Design review of a nanobody against a Streptomyces STAS domain-containing protein

The target is a STAS domain-containing protein from Streptomyces, with this sequence: MTGEDRTGQVACTRTDDGHSFYRGPGDADVFRQPTGPDGTARVRASGEFDMESVSGLVQALADARDEGATRVMLDLSGVTFGDSTFLNVLIRTHRSGELVLVGDSPRHLRKLFELTGTEHLFRHVRTS

The starting nanobody, numbered sequentially along its chain, is: EVQLVESGGGLVQAGGSLRLSCVASGITSSDYLMAWYRQPPGNERDWVATILDDSTGYADSVKGRFTVSRDNAKNTLYLQMNSLEPEDTATYYCWDLFNNIWGQGTLVTVSS

Folding the sequences together gives this model.
């Protein structure tokens, strides 16, 4: 841990190799790899995301775009809960640039996408 | 304060058509995700159709019969419902993801 970035409710920890770890309120954790030379940022979210806990994810996605990422590859496999606030973050990210959901989304997130009619909006890429 | 008001519901014969409107008032993002849901009598609210920009999606039960669209100049979301069946009887609601608000609903009754 080489420092802390305090932006209100979010603590951000950076490793020596430039990876970032974001902990918002609750158990919502986000890990971001440095943006690669092709403009791709890889982000992994885990835990529960709602109005009270989404800030780490918002910050991680904003930091990726500020770093110049033109594509965000987002791994949601560790997300145990997401609601309309979480969905809003995904929609905002989708509208601001390329967003790719990598791997298999958990069943409850697939249900969220079905119940809101948003599954077709996201590009899905299998990791195999 | 943003409000959504649905209108256009009513009584219609099976096989008929109806167009619902949802007018947004106040400060709103007219190009953001909006959706139609319906709640049949005694049942839970079900998703019907979603629109974001030019992209649309439909529940299997209405695909090919219903069309969602919007007029950003009028801040109005539409649902064109064709080939209506008694199973389409429900209160129809619009939803705005950006503000996370719902309208009060408009009742559609389809008689056989």

All structures here are modeled, so every effect on binding is a prediction and not a measurement.

The first step, Y32F, is far inferior by the score to the starting design, which serves as the template. Tyr32, in the binder's CDR1, hydrogen-bonds to target Asn88, including its backbone, and rests against Ile91 and Arg95. Phenylalanine keeps the ring but holds no stable contact, suggesting that the hydroxyl anchors this side chain.

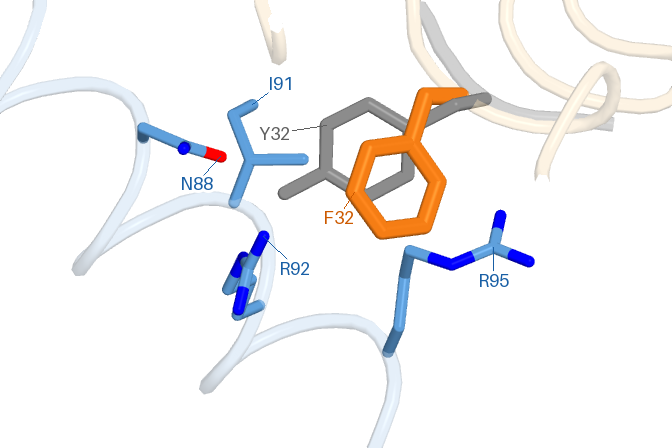
Y32F beside target Asn88, Ile91, Arg92 and Arg95, with the old side chain gray, the new one orange and target residues blue. Each close-up shows one of several predicted models, with close polar atoms joined by dashes; the text follows the consensus of the predictions, so the two can differ.

Y32I also scores far below the template. Isoleucine has neither ring nor hydroxyl and finds no lasting partner. Binder Asp31 and Phe98 pick up contacts with target Arg95 and Arg92, respectively, but binder Thr56 loses its backbone hydrogen bond to His120.

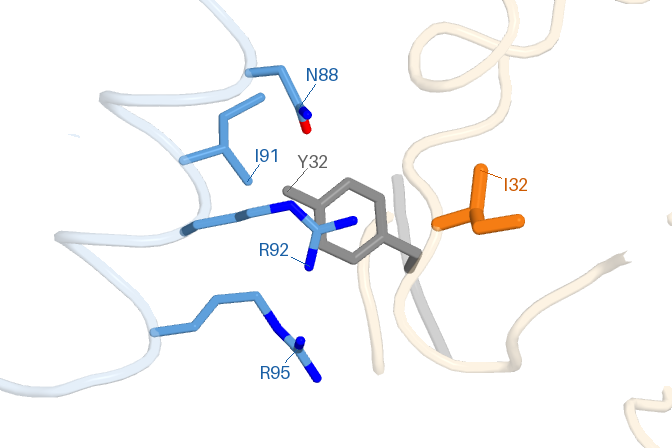
Y32I with target Asn88, Ile91, Arg92 and Arg95.

The pair L33G/L97Y is markedly inferior. In the template, Leu33 of CDR1 touches target Ile91, while Leu97 of CDR3 lies against the helical residues Ser84, Leu87, Asn88 and Ile91. The variant cannot be placed reliably on the target. Removing one side chain or enlarging the other could each disturb the packing around Ile91.

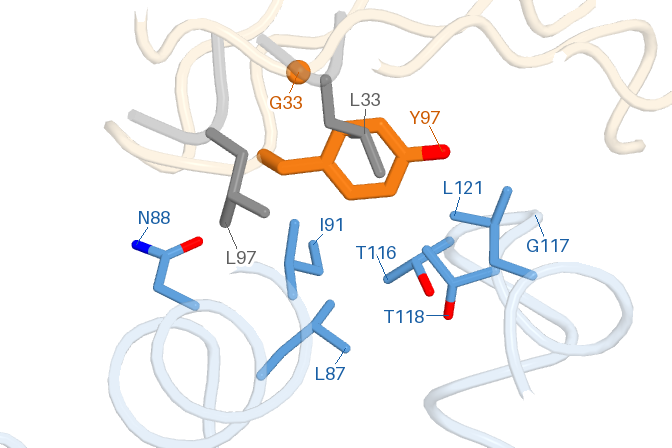
L33G/L97Y with target Leu87, Asn88, Ile91, Thr116, Gly117, Thr118 and Leu121.

S55D, in CDR2, is superior by the score and becomes the template. Ser55 only grazes target His120 and Leu121, whereas the larger aspartate settles against Leu121. No salt bridge appears, so the benefit may come from a closer fit at this edge of the site.

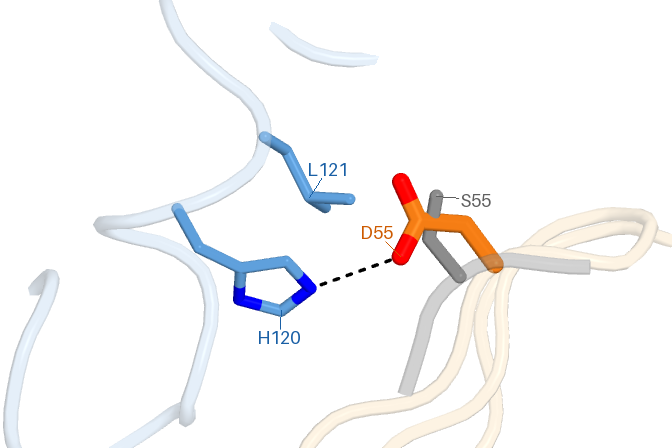
S55D with target His120 and Leu121.

The next step, D53W, is far inferior to this template. Asp53 in CDR2 forms a salt bridge with target Arg95. Tryptophan can lie against the arginine but cannot pair with its charge, and binder Tyr32 also loses its hold on Asn88. Extra bulk seems a poor exchange for the ion pair.

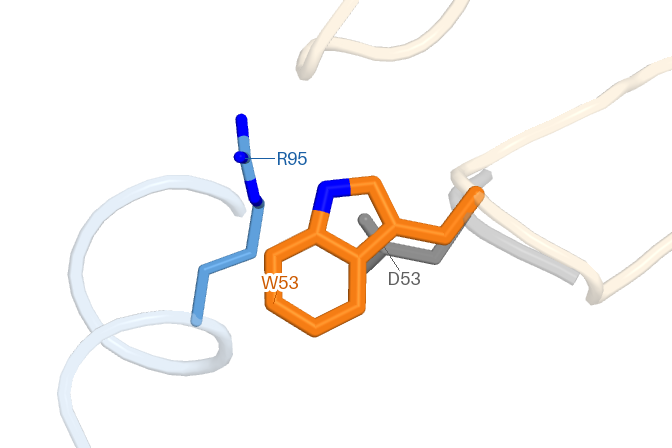
D53W with target Arg95.

Y32K/L52V is much inferior too, and yields no dependable pose. Lysine replaces the hydrogen-bonding tyrosine and brings a positive charge to a position next to target Arg92 and Arg95. Valine shortens Leu52, the CDR2 residue that spans target Ile91, Arg95 and Leu121. Either substitution could be responsible.

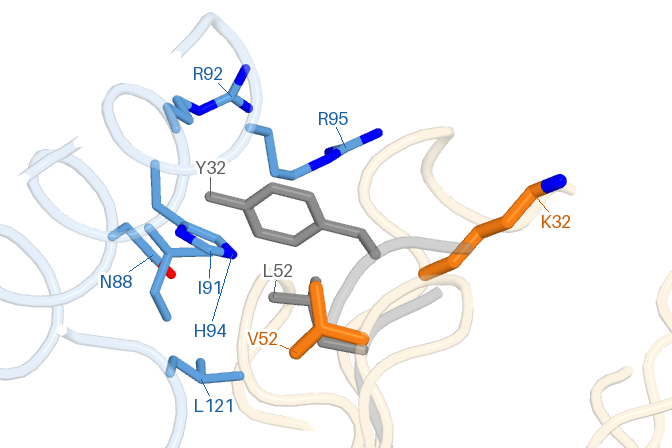
Y32K/L52V with target Asn88, Ile91, Arg92, His94, Arg95 and Leu121.

With Y32L/F98L, the score again falls far below the template's. Leu98 in CDR3 packs against target Asn88, which Phe98 only brushed, but Leu32 makes no persistent contact and binder Leu97 loses Ile91. This resembles the single replacements of Tyr32, although the effect of F98L cannot be separated out.

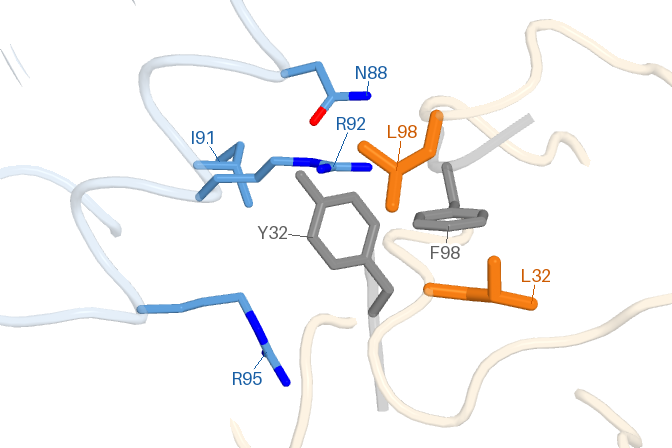
Y32L/F98L with target Asn88, Ile91, Arg92 and Arg95.

D55Q/L97Q is inferior by a wide margin. Gln55 stays on target Leu121 and adds a hydrogen bond to His94. Gln97 hydrogen-bonds to Asn88 and the Ser84 backbone, and binder Asp31 gains a salt bridge with Arg95. However, Tyr32 lets go of target Asn88, possibly because Gln97 competes for it. New polar contacts need not help when an established one is lost.

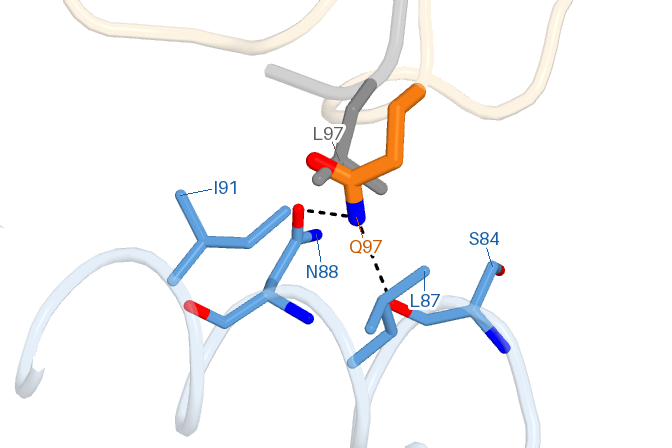
L97Q with target Ser84, Leu87, Asn88 and Ile91.

On its own, L97N is inferior by the score. The polar asparagine only skims target Ser84, Leu87, Asn88 and Ile91, where leucine packs, and Tyr32 again separates from Asn88. New contacts from binder Asp31 to Arg95 and from binder Leu33 to Thr118 do not compensate. Leucine probably suits the nonpolar part of this surface and helps hold Tyr32 in position.

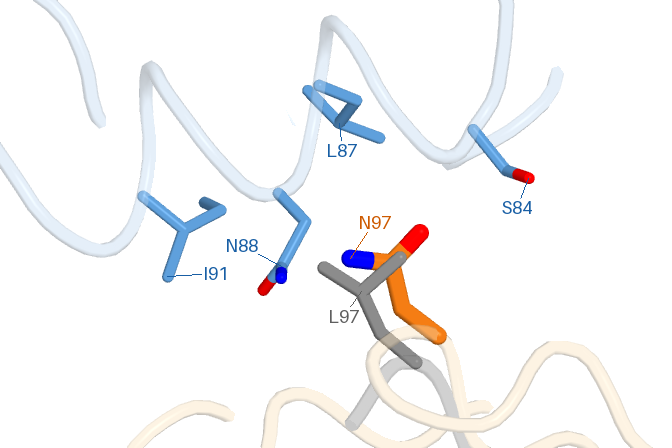
L97N with target Ser84, Leu87, Asn88 and Ile91.

The combination Y32I/L52F proves far inferior. Phe52 keeps the leucine's partners and also reaches target His94, but Ile32 retains only a glancing contact with Arg95. Since Y32I alone already carries a large penalty, this step says little about phenylalanine at position 52.

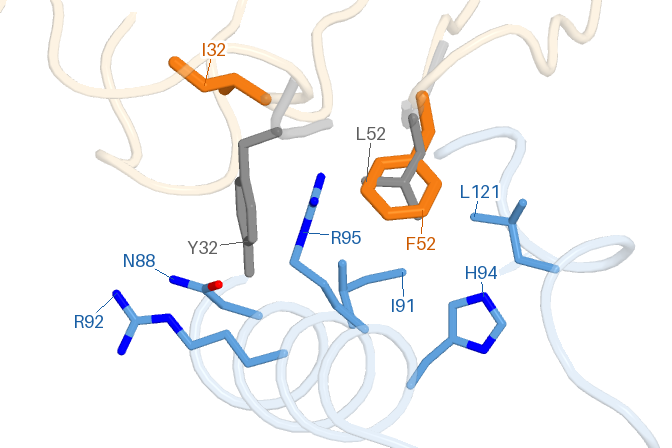
Y32I/L52F with target Asn88, Ile91, Arg92, His94, Arg95 and Leu121.

D53E/G57N is superior by the score, and both CDR2 substitutions join Asp55 in the template. Glu53 preserves the salt bridge with target Arg95. Gly57 hardly reaches target His120, but Asn57 packs against it and hydrogen-bonds both to it and to the backbone of the loop residue Gly117. Binder Asp55 now also leans on His120, while Leu52 loses contact with Arg95. The asparagine's new bonds are a plausible source of the gain, though the two substitutions arrive together.

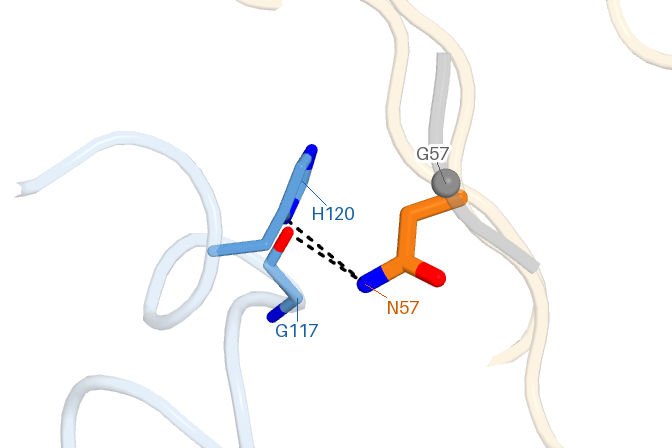
G57N with target Gly117 and His120.

L52I is inferior to the updated template. Leucine bridges target Ile91 and Leu121, but its isomer reaches only Leu121. Binder Leu33 also loses Ile91, and Asp55 loses Leu121. Branching closer to the backbone seems to spoil the fit, so shape appears to matter as well as hydrophobicity.

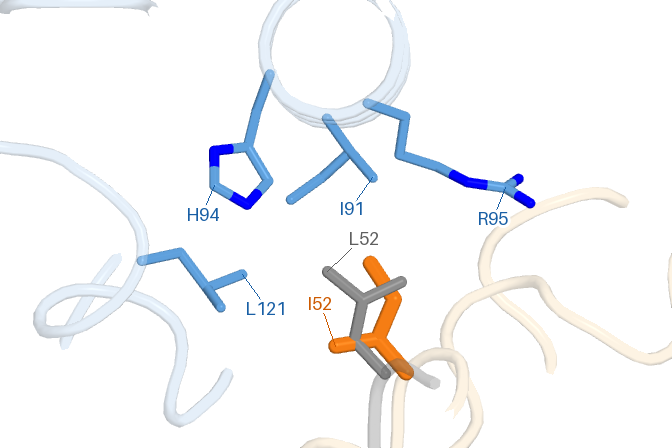
L52I with target Ile91, His94, Arg95 and Leu121.

L97K scores far lower, and the nanobody adopts a different pose. Lys97 leaves the helix containing target Leu87 and Ile91, forms salt bridges with target Asp27 and Asp29, and makes backbone-mediated hydrogen bonds with Arg44 and Ser46. A charge is probably unwelcome on the original patch, and these new contacts are weak evidence for a second site.

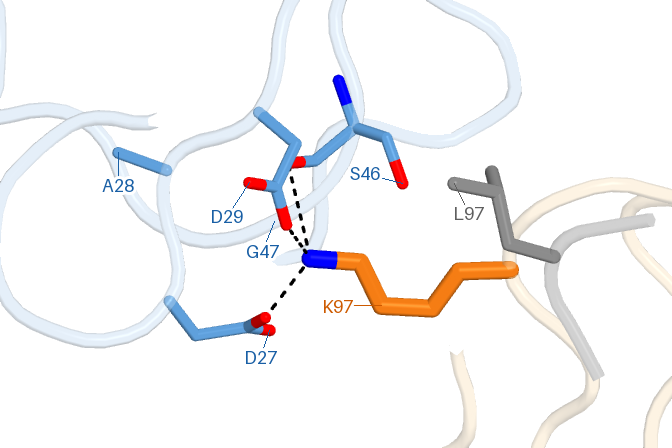
L97K with target Asp27, Ala28, Asp29, Ser46 and Gly47, the old binder laid onto the new pose.

The substitution L52E is far inferior by the score. Glutamate hydrogen-bonds to target His94, pairs with Arg95 and still touches Leu121, while binder Tyr37 and Thr50 gain bonds to the backbone of target Thr116 and Gly117, respectively. Yet position 52 no longer covers Ile91, and Tyr32 loses Asn88. The polar gains apparently cannot replace those interactions.

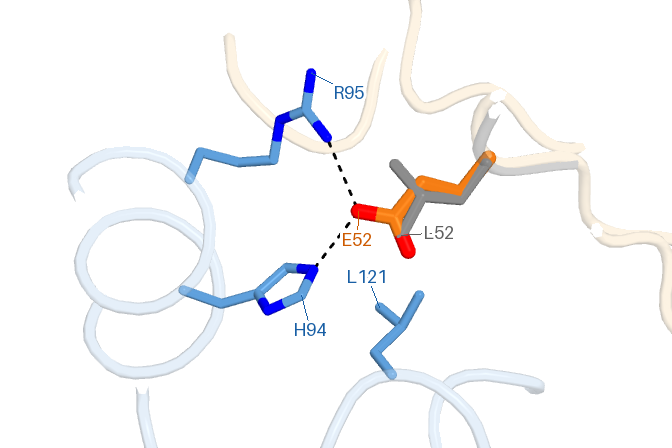
L52E with target His94, Arg95 and Leu121, the old binder laid onto the new pose.

Reversing a charge with E53K gives a much inferior design. Lysine puts a positive charge close to target Arg95, where glutamate made a salt bridge. Binder Asp31 pairs with the arginine instead, and Tyr32 comes away from Asn88. Together with D53W, this argues for an acid at position 53.

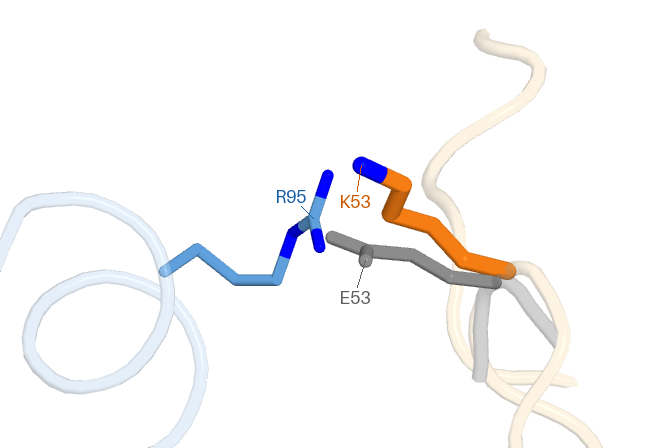
E53K with target Arg95.

L52N falls far short of the template and gives no trustworthy pose, so there are no new contacts to interpret. Asparagine is close to leucine in size, but its amide is presumably a poor partner for target Ile91 and Leu121.

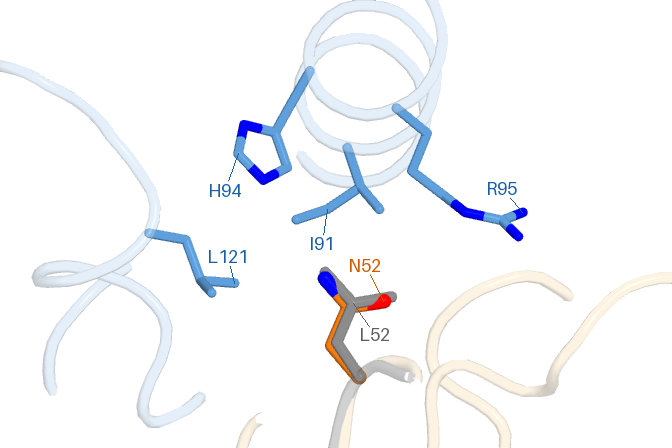
L52N with target Ile91, His94, Arg95 and Leu121, the variant laid onto the earlier design's pose.

S30G/N57G is inferior by the score. In CDR1, Gly30 gives up only the serine's faint contact with target Arg95. Returning position 57 to glycine removes the hydrogen bonds to target Gly117 and His120, and binder Asp55 loses its hydrogen bond and packing with His120, though Thr50 regains contact with Gly117. Because Glu53 is still present, the result supports a role for Asn57, but a cost from S30G cannot be excluded.

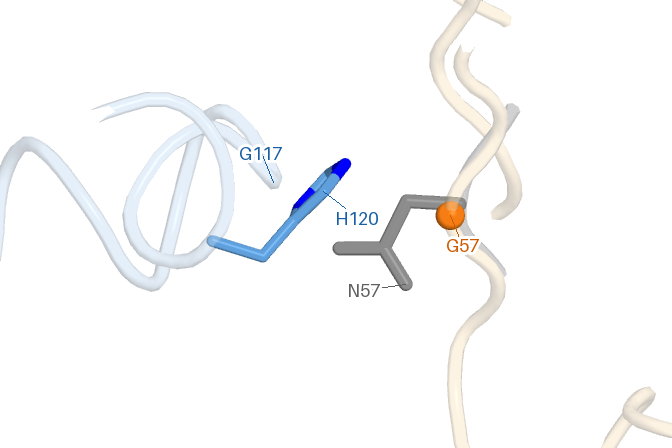
N57G with target Gly117 and His120.

The best design overall carries D53E/S55D/G57N, is superior to the start by the score, and has a confidently predicted interface: EVQLVESGGGLVQAGGSLRLSCVASGITSSDYLMAWYRQPPGNERDWVATILEDDTNYADSVKGRFTVSRDNAKNTLYLQMNSLEPEDTATYYCWDLFNNIWGQGTLVTVSS

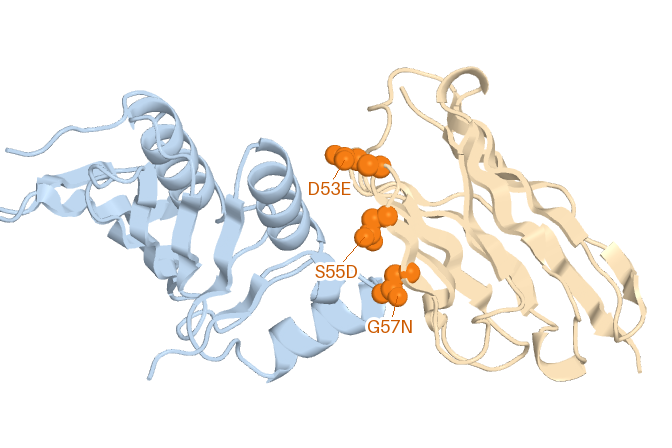
The final complex, with the target pale blue, the binder pale orange and side chains that differ from the start as orange spheres.

For this target, the predictions favor tyrosine at binder position 32, hydrogen-bonded to target Asn88, and leucines at 52 and 97, flanking target Ile91 and reaching Leu121 and Leu87, respectively. They favor an acid at 53, facing target Arg95, with aspartate at 55 and probably asparagine at 57 to engage the region of target Gly117, His120 and Leu121. Binder Tyr37, Trp47, Thr50 and Trp95 meet the target stretch from Leu115 to Gly117, and binder Asn100 bonds to Ser84, but these positions are untested. Leu33, which also touches target Ile91, is changed only as part of a pair.

The models argue against removing the Tyr32 hydroxyl, putting polar or charged side chains at 52 or 97, swapping Leu52 for isoleucine, or replacing the acid at 53 with a basic or bulky neutral residue. Every variant that gives up the bonds between binder Tyr32 and target Asn88 is predicted to be inferior, whatever contacts it gains elsewhere.